The target is a PqqD family protein from Pseudomonadota.

Target sequence: MNLTDRVAIPAQVMARQVGKETVILDLASGTYFGLDPVGARIWILLSEGKTVGEICRTMLDEYEVEPAPLEKDVLSLLQTLERQGLVKIEAA

Starting nanobody: EVQLVESGGGLVKPGGSLRLSCAASGFTVSEAIMAWFRQAPGKEREFVSAIEPDDDIMYARSVKGRFTISRDNAKNSLYLQMNSLRAEDTAVYYCAAGIFTLSGGEISTSIYWGQGTLVTVSS

Predicted complex (target, then binder):
């Protein structure tokens, strides 16, 4: 997974705010994944069609955090979501 | 007890129209993610359309512009208006509901399915 990659959200994958969390649900499989507020922000940026690199840059502007730990956390989340079938990674 | 009952399927010629209905009981359709799926013989079940509680609507690319999802909250029902039907739209159509609950700070999700209604598009 590279910073220039784009991330597609399958059409049947829906997100809904439940309490303080965002829940992502794949209606076809029943797979779901809960996101805390930081993860929810990443999901919003994915929904806007940003690349992995653009997401990281936006998050660095919004949070007081070092680039390397942030990039690691973003990539780790995206890889987890891909393993669950909730996103698709598209190479540039 | 949650139940979803589809109706309105049948045989129709290409270019024709059908309106599918899904009567829901045991929950309020305006509070759930409501969806249509379909399964053609020998294929996996595939997404057709969904409507969220906030009225955000999604369509599969293959049906966008031809199918219209809608919800009637007074009748607690979901509909799919299918226009310009094609042979490849032949499938069993399923109503589905995604229900999220928050209990004791824990989120749970449930997906419920109807029995399906057959749509056949044939010359």
């Amino acid at each position: 997974m590279n910073l220039t990659d784009r991330v597609a959200i399958p059409a049947q994958v829906m997100a809904r705010q439940v309490g303080k969390e965002t829940v992502i649900l794949d209606l076809a499989s029943g797979t779901y994944f809960g996101l805390d507020p930081v993860g929810a922000r990443i999901w919003i940026l994915l929904s806007e069609g940003k690349t992995v690199g653009e997401i990281c840059r936006t998050m660095l502007d919004e949070y007081e955090v070092e680039p390397a730990p942030l990039e690691k956390d973003v990539l780790s989340l995206l890889q987890t979501l891909e393993r669950q079938g909730l996103v698709k990674i598209e190479a540039a | 007890e949650v139940q979803l009952v589809e109706s309105g399927g049948g045989l129709v010629k290409p270019g024709g129209s059908l309106r599918l209905s899904c009567a829901a009981s045991g929950f309020t359709v305006s509070e759930a993610i409501m969806a249509w799926f379909r399964q053609a013989p020998g294929k996996e079940r595939e997404f057709v359309s969904a409507i969220e509680p906030d009225d955000d609507i999604m369509y599969a690319r293959s049906v966008k512009g031809r199918f219209t999802i809608s919800r009637d909250n007074a009748k607690n029902s979901l509909y799919l208006q299918m226009n310009s039907l094609r042979a490849e739209d032949t499938a069993v159509y399923y109503c589905a509901a995604g229900i999220f609950t928050l209990s004791g700070g824990e989120i749970s999700t449930s997906i419920y399915w109807g029995q399906g209604t057959l749509v056949t598009v044939s010359s």

All structures and binding effects here are model predictions, and experiments might show something different.

## Step 1: Positions 98 and 109

The first step, p.Gly98Ile/p.Thr109Leu, changed the binder's CDR3 loop, where Gly98 had grazed target Leu25 and Thr109 had rested on target Tyr32. With the starting design as the baseline, predicted affinity stayed about level, so the start remained the incumbent.

Ile98 reached target Leu27, and Leu109 added target Leu25. Binder Phe47 and Met58 also gained Leu27 while Ile33 and Ile111 lost it, suggesting that packing was mostly redistributed.

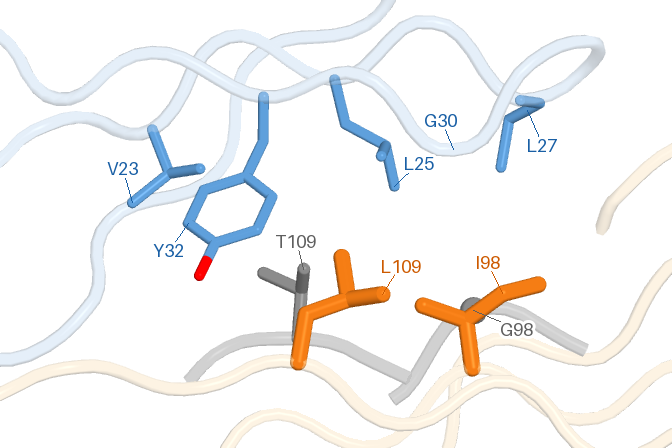
The p.Thr109Leu/p.Gly98Ile edits, with old side chains in gray, new ones in orange and target residues, including Leu25, Leu27 and Tyr32, in blue. These views use one predicted model apiece and draw its polar contacts as dashes; the text goes by what most predictions agree on, which may be fewer bonds.

## Step 2: All three loops

Before p.Ile33Met/p.Ala50Val/p.Thr109Val/p.Ile111Lys, binder Ile33 and Ala50 had shared target Met14, Ile33 and Ile111 had shared target Leu27, and Thr109 had touched target Tyr32. Predicted affinity turned out lower.

No reliable binding pose emerged. A charged lysine beside the target's nonpolar Leu27 may have been costly, but any of the edits could have contributed.

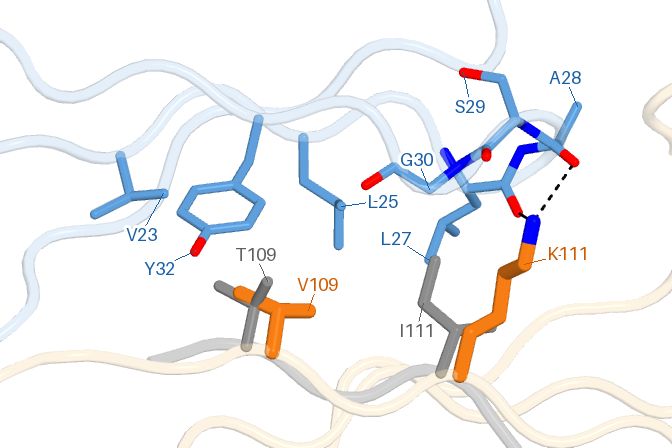
The p.Ile111Lys/p.Thr109Val edits near target Leu25, Leu27 and Tyr32.

## Step 3: Positions 35 and 53

The pair p.Ala35Ser/p.Pro53Arg replaced an alanine that skimmed target Leu27 and a proline that lay against target Arg16. Taken together, the edits appeared to disfavor binding in the model.

The binder could not be placed with confidence, so repulsion between the new arginine and target Arg16 was only a possible explanation.

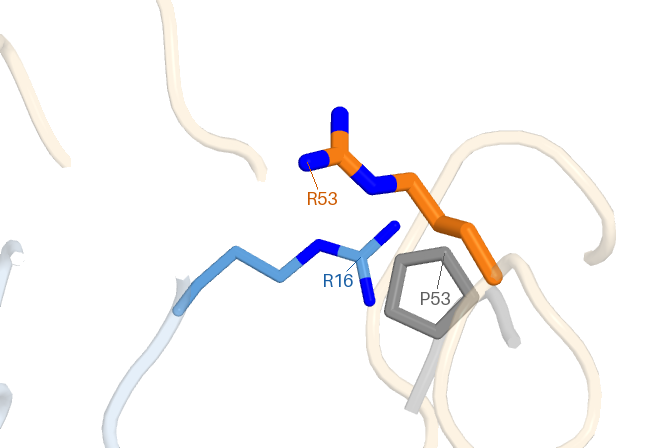
The p.Pro53Arg edit beside target Arg16.

## Step 4: Positions 52 and 58

In CDR2, p.Glu52Asp/p.Met58Asn shortened two side chains that touched target Met14, with Met58 also touching target Ala11. Relative to the incumbent, the pair greatly raised predicted affinity and was carried forward.

Both residues kept their packing, and Asn58 added a hydrogen bond to the backbone of target Ala11. A short amide suits an exposed backbone, which may explain the gain, although Asp52's share could not be separated.

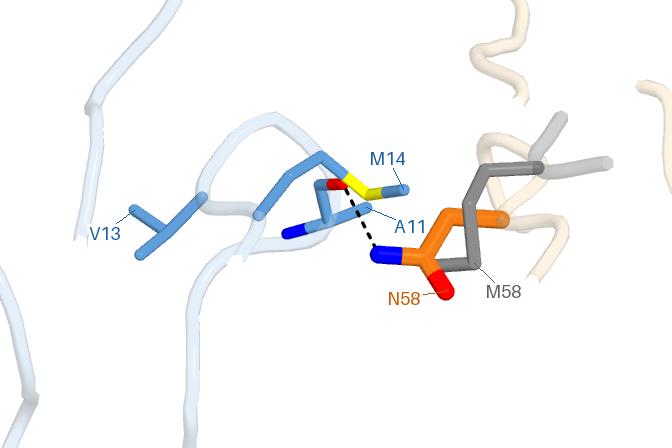
The p.Met58Asn edit with target Ala11, Val13 and Met14.

## Step 5: CDR2 and position 100

Next came p.Ala50Asp/p.Ile51Leu/p.Asp56Arg/p.Phe100Asn. Binder Ala50 had packed against target Met14, which Ile51 and Asp56 only brushed, while Phe100 had covered target Arg16, Val18, Val23 and Leu25. Computed affinity turned out far lower.

There was no dependable pose to inspect. Putting polar Asp50 and Asn100 against largely greasy surfaces was a plausible cause.

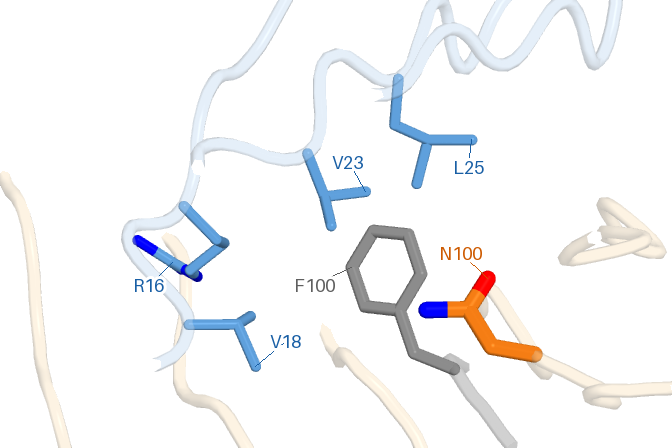
The p.Phe100Asn edit with target Arg16, Val18, Val23 and Leu25.

## Step 6: Positions 58 and 109

The edits p.Asn58Leu/p.Thr109Trp replaced the asparagine bonded to target Ala11 and the threonine on target Tyr32. This combination appeared to strongly disfavor modelled binding.

Trp109 spread over target Leu25, Leu27, Gly30 and Tyr32, but Leu58 kept only target Met14. The hydrogen bond to Ala11 vanished, as did one from binder Glu31's backbone to target Arg16. Extra nonpolar contact apparently could not compensate.

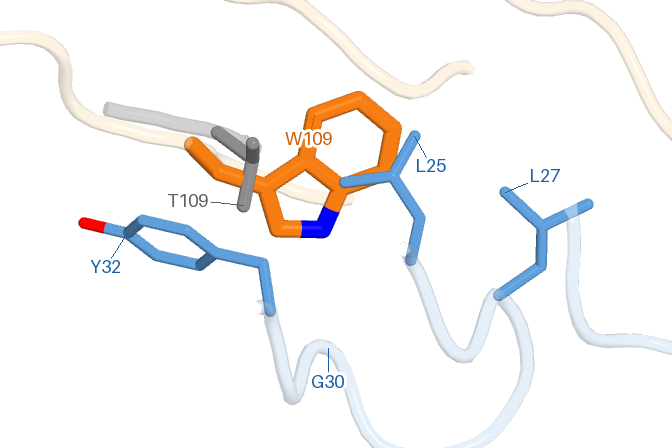
The p.Thr109Trp edit with target Leu25, Leu27, Gly30 and Tyr32.

## Step 7: Positions 59 and 109

Before p.Tyr59Leu/p.Thr109Asp, binder Tyr59 had just reached target Ala11, and Thr109 had leaned on target Tyr32. Against the incumbent, the pair lowered predicted affinity.

Leu59 made no lasting contact, Asp109 stayed on Tyr32, and binder Ile111 gained target Leu25. These contacts did not explain the decline, though partly burying a carboxylate might.

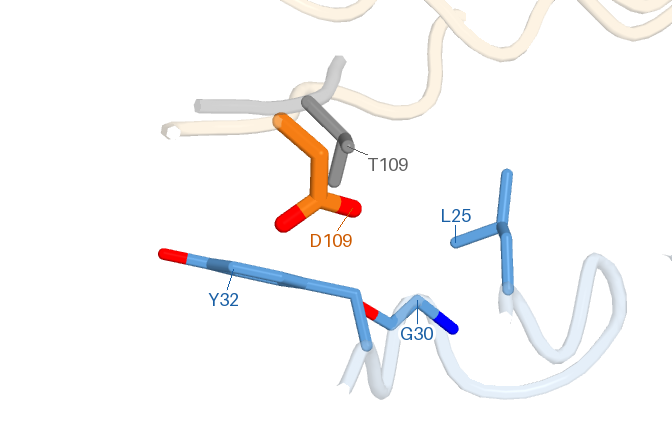
The p.Thr109Asp edit near target Leu25, Gly30 and Tyr32.

## Step 8: Around target Arg16

In p.Glu31Arg/p.Pro53Gln/p.Gly98Leu/p.Phe100Trp, the outgoing Glu31, Pro53 and Phe100 had all contacted target Arg16, while Gly98 had grazed target Leu25 and Leu27. Expected affinity came out much lower.

Leu98 packed against Leu27, but Arg31 lost the backbone hydrogen bond and Gln53 scarcely met Arg16. Neither Trp100 nor binder Ile107 held on to target Val23. The added bulk may have disturbed the fit of several loops.

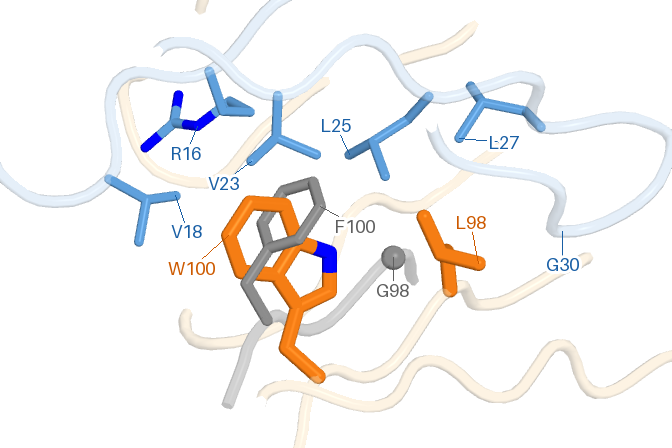
The p.Phe100Trp/p.Gly98Leu edits near target Arg16, Val23, Leu25 and Leu27.

## Step 9: Positions 109 and 111

The pair p.Thr109Leu/p.Ile111Thr changed residues lying on target Tyr32 and Leu27, respectively. It appeared roughly binding-neutral in the prediction, and the incumbent stayed.

Leu109 added target Leu25 and Gly30, and Thr111 retained Leu27. Losses elsewhere perhaps offset the gains: binder Ile33 and Asn58 left target Met14, and binder Glu31 lost its hydrogen bond.

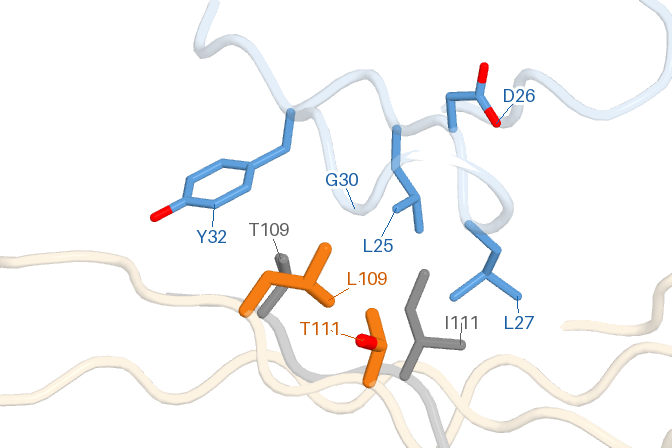
The p.Thr109Leu/p.Ile111Thr edits with target Leu25, Leu27, Gly30 and Tyr32.

## Step 10: CDR1 and CDR3 together

This step combined p.Glu31Arg/p.Ile33Val/p.Phe100Trp/p.Ile107Asp. Glu31 had bonded to target Arg16, Ile33 had touched target Met14 and Leu27, and Phe100 and Ile107 had shared target Val18 and Val23. Compared with the incumbent, the set sharply lowered predicted affinity.

The pose was uncertain. One suspect among several was Asp107, which put a negative charge where isoleucine had met those valines and target Glu21.

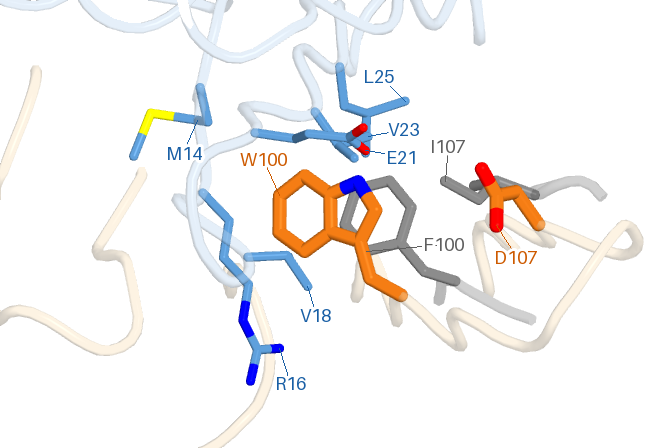
The p.Phe100Trp/p.Ile107Asp edits near target Val18, Glu21 and Val23.

## Step 11: Positions 31 and 33

Confined to CDR1, p.Glu31Ile/p.Ile33Val again replaced the glutamate bonded to target Arg16 and the isoleucine spanning target Met14 and Leu27. Modelled affinity turned out lower.

Ile31 had no stable contact, and Val33 kept only Leu27. Because the lost hydrogen bond had come from the binder's backbone, the new side chains may have shifted the loop.

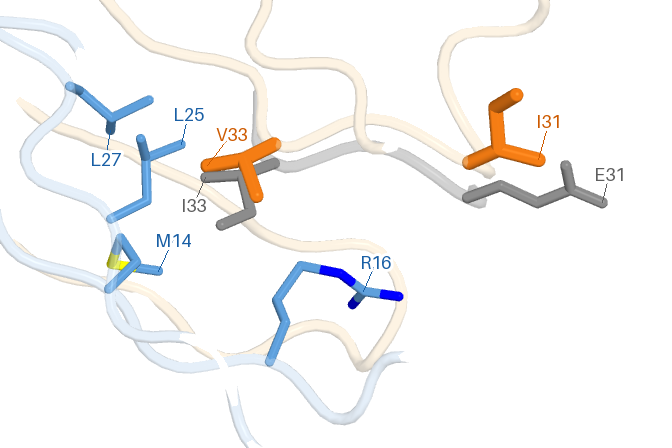
The p.Ile33Val/p.Glu31Ile edits with target Met14, Arg16 and Leu27.

## Step 12: Positions 52 and 109

Before p.Asp52Asn/p.Thr109Leu, binder Asp52 had sat on target Met14 and Thr109 on target Tyr32. Together the edits appeared to favor binding in the model, and this design became the incumbent.

Asn52 formed a hydrogen bond to the backbone of target Ala15, and binder Asn58 gained one to that of target Val13. Leu109 added target Leu25 and Gly30, while binder Ile33 gained target Arg16 and Leu25. Unlike aspartate, asparagine has a side chain that can donate hydrogen bonds, which plausibly helped, though neither edit was tested alone.

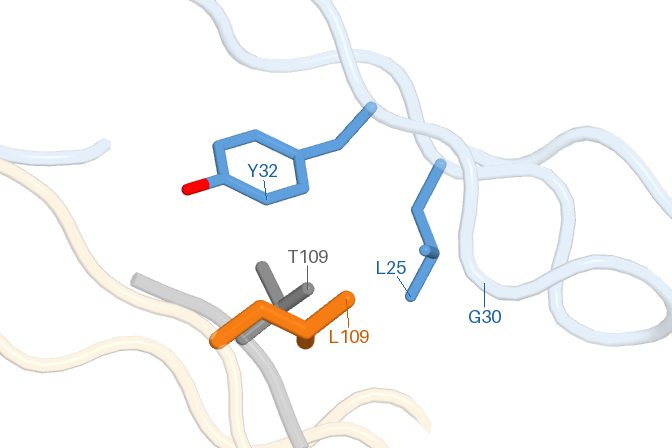
The p.Thr109Leu edit with target Leu25, Gly30 and Tyr32.

## Step 13: Positions 35 and 108

The edits p.Ala35Leu/p.Ser108Thr enlarged residues in faint contact with target Leu27 and Tyr32, respectively. With the new incumbent as the baseline, they greatly reduced predicted affinity.

No trustworthy pose resulted. Both designs that replaced binder Ala35 fared worse, hinting at limited room there, but each carried another edit.

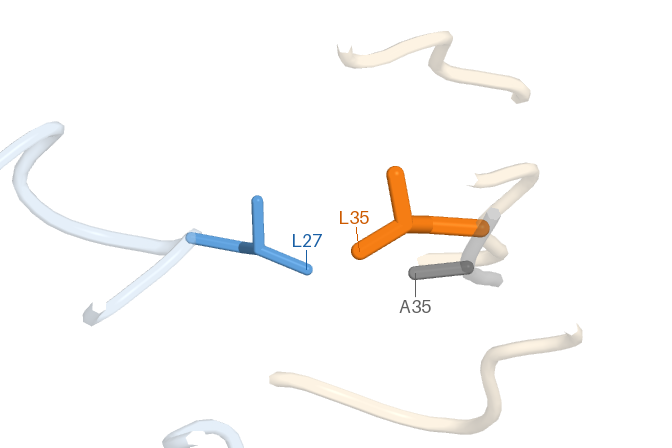
The p.Ala35Leu edit beside target Leu27.

## Step 14: Two valines

With p.Ile33Val/p.Ile107Val, each side chain gave up one carbon. Ile33 had touched target Met14, Arg16, Leu25 and Leu27, and Ile107 had touched target Val18, Glu21 and Val23. Computed affinity turned out lower.

Val33 lost Met14, while Val107 lost Glu21 and Val23 but kept its backbone hydrogen bond to target Tyr32. Thinner packing, with nothing gained in return, was the likely cause.

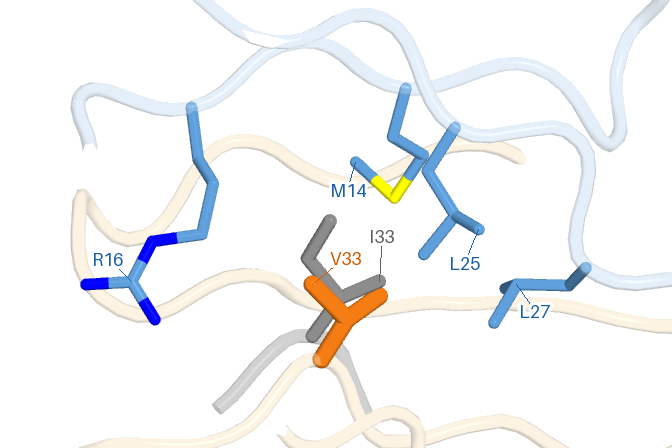
The p.Ile33Val edit with target Met14, Arg16, Leu25 and Leu27.

## Step 15: Two phenylalanines

The pair p.Asn52Phe/p.Leu109Phe replaced the asparagine bonded to target Ala15 and the leucine on target Leu25, Gly30 and Tyr32. In the prediction, it appeared to disfavor binding heavily.

Phe52 gained target Arg16 and Phe109 gained target Leu27, but the hydrogen bonds from binder positions 52 and 31 disappeared. As in step 6, aromatic bulk seemed a poor trade for well-placed polar contacts.

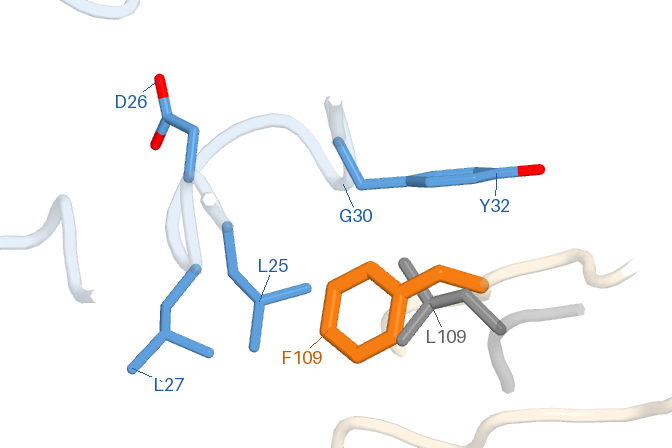
The p.Leu109Phe edit with target Leu25, Leu27, Gly30 and Tyr32.

## Step 16: Position 33 and CDR3

The set p.Ile33Leu/p.Gly98His/p.Phe100Leu/p.Ile107Val revisited both isoleucines from step 14. It also replaced Gly98, which skimmed target Leu25 and Leu27, and Phe100, which covered target Arg16, Val18, Val23, Leu25 and Tyr32. Relative to the incumbent, it raised predicted affinity and was kept.

His98 packed against Leu25 and Leu27 and hydrogen-bonded to the latter's backbone. Leu100 retained target Arg16, Val18 and Val23, Val107 touched target Val18, Val23 and Tyr32, and binder Leu33 and Ala50 no longer reached target Met14. The histidine's contacts may have outweighed the losses, but no edit was isolated.

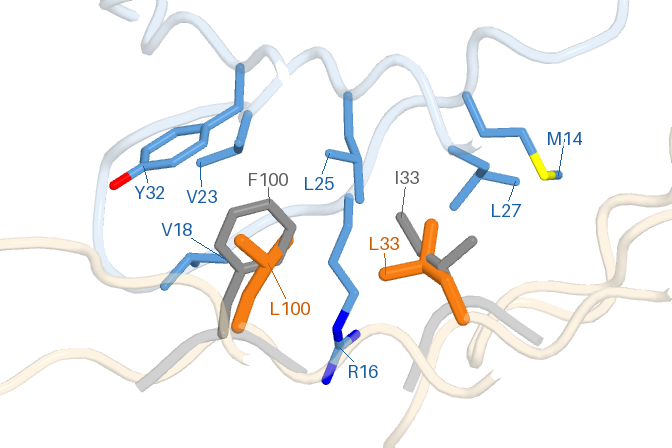
The p.Phe100Leu/p.Ile33Leu edits near target Arg16, Val18, Val23, Leu25 and Leu27.

## What this target wants

The design from step 16 was the best overall, with a confidently modelled interface and far better predicted binding than the start.

Final sequence: EVQLVESGGGLVKPGGSLRLSCAASGFTVSEALMAWFRQAPGKEREFVSAINPDDDINYARSVKGRFTISRDNAKNSLYLQMNSLRAEDTAVYYCAAHILTLSGGEVSLSIYWGQGTLVTVSS

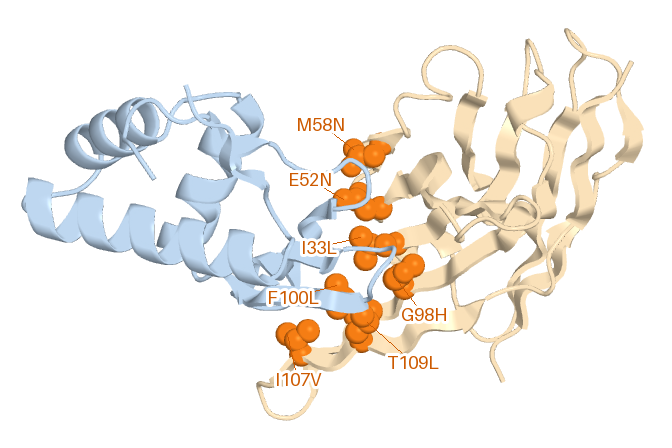
The final complex, with the target pale blue, the binder pale orange and side chains that differ from the start as orange spheres.

The predictions favored hydrogen bonds to the target's backbone, which accompanied every improvement. Short amides suited binder positions 52 and 58, reaching target Ala11, Val13 and Ala15 while packing against Met14. Histidine at 98 played a similar role at target Leu27.

Around these, the predictions favored moderately sized nonpolar side chains. Binder Leu33, Leu100, Val107 and Leu109 covered the target surface formed by Arg16, Val18, Val23, Leu25, Leu27 and Tyr32. Binder Pro53 stayed on target Arg16, framework Phe37 on target Leu27 and Ala28, and framework Phe47 on target Ala11 and Gln12.

Because edits always came in groups, the cautions are tentative. Predicted binding fell in designs with charges at binder positions 50, 53, 107, 109 or 111, replacements for Glu31 or Ala35, valine at 33, tryptophan at 100, aromatics at 109, or greasy side chains in place of the asparagines at 52 and 58.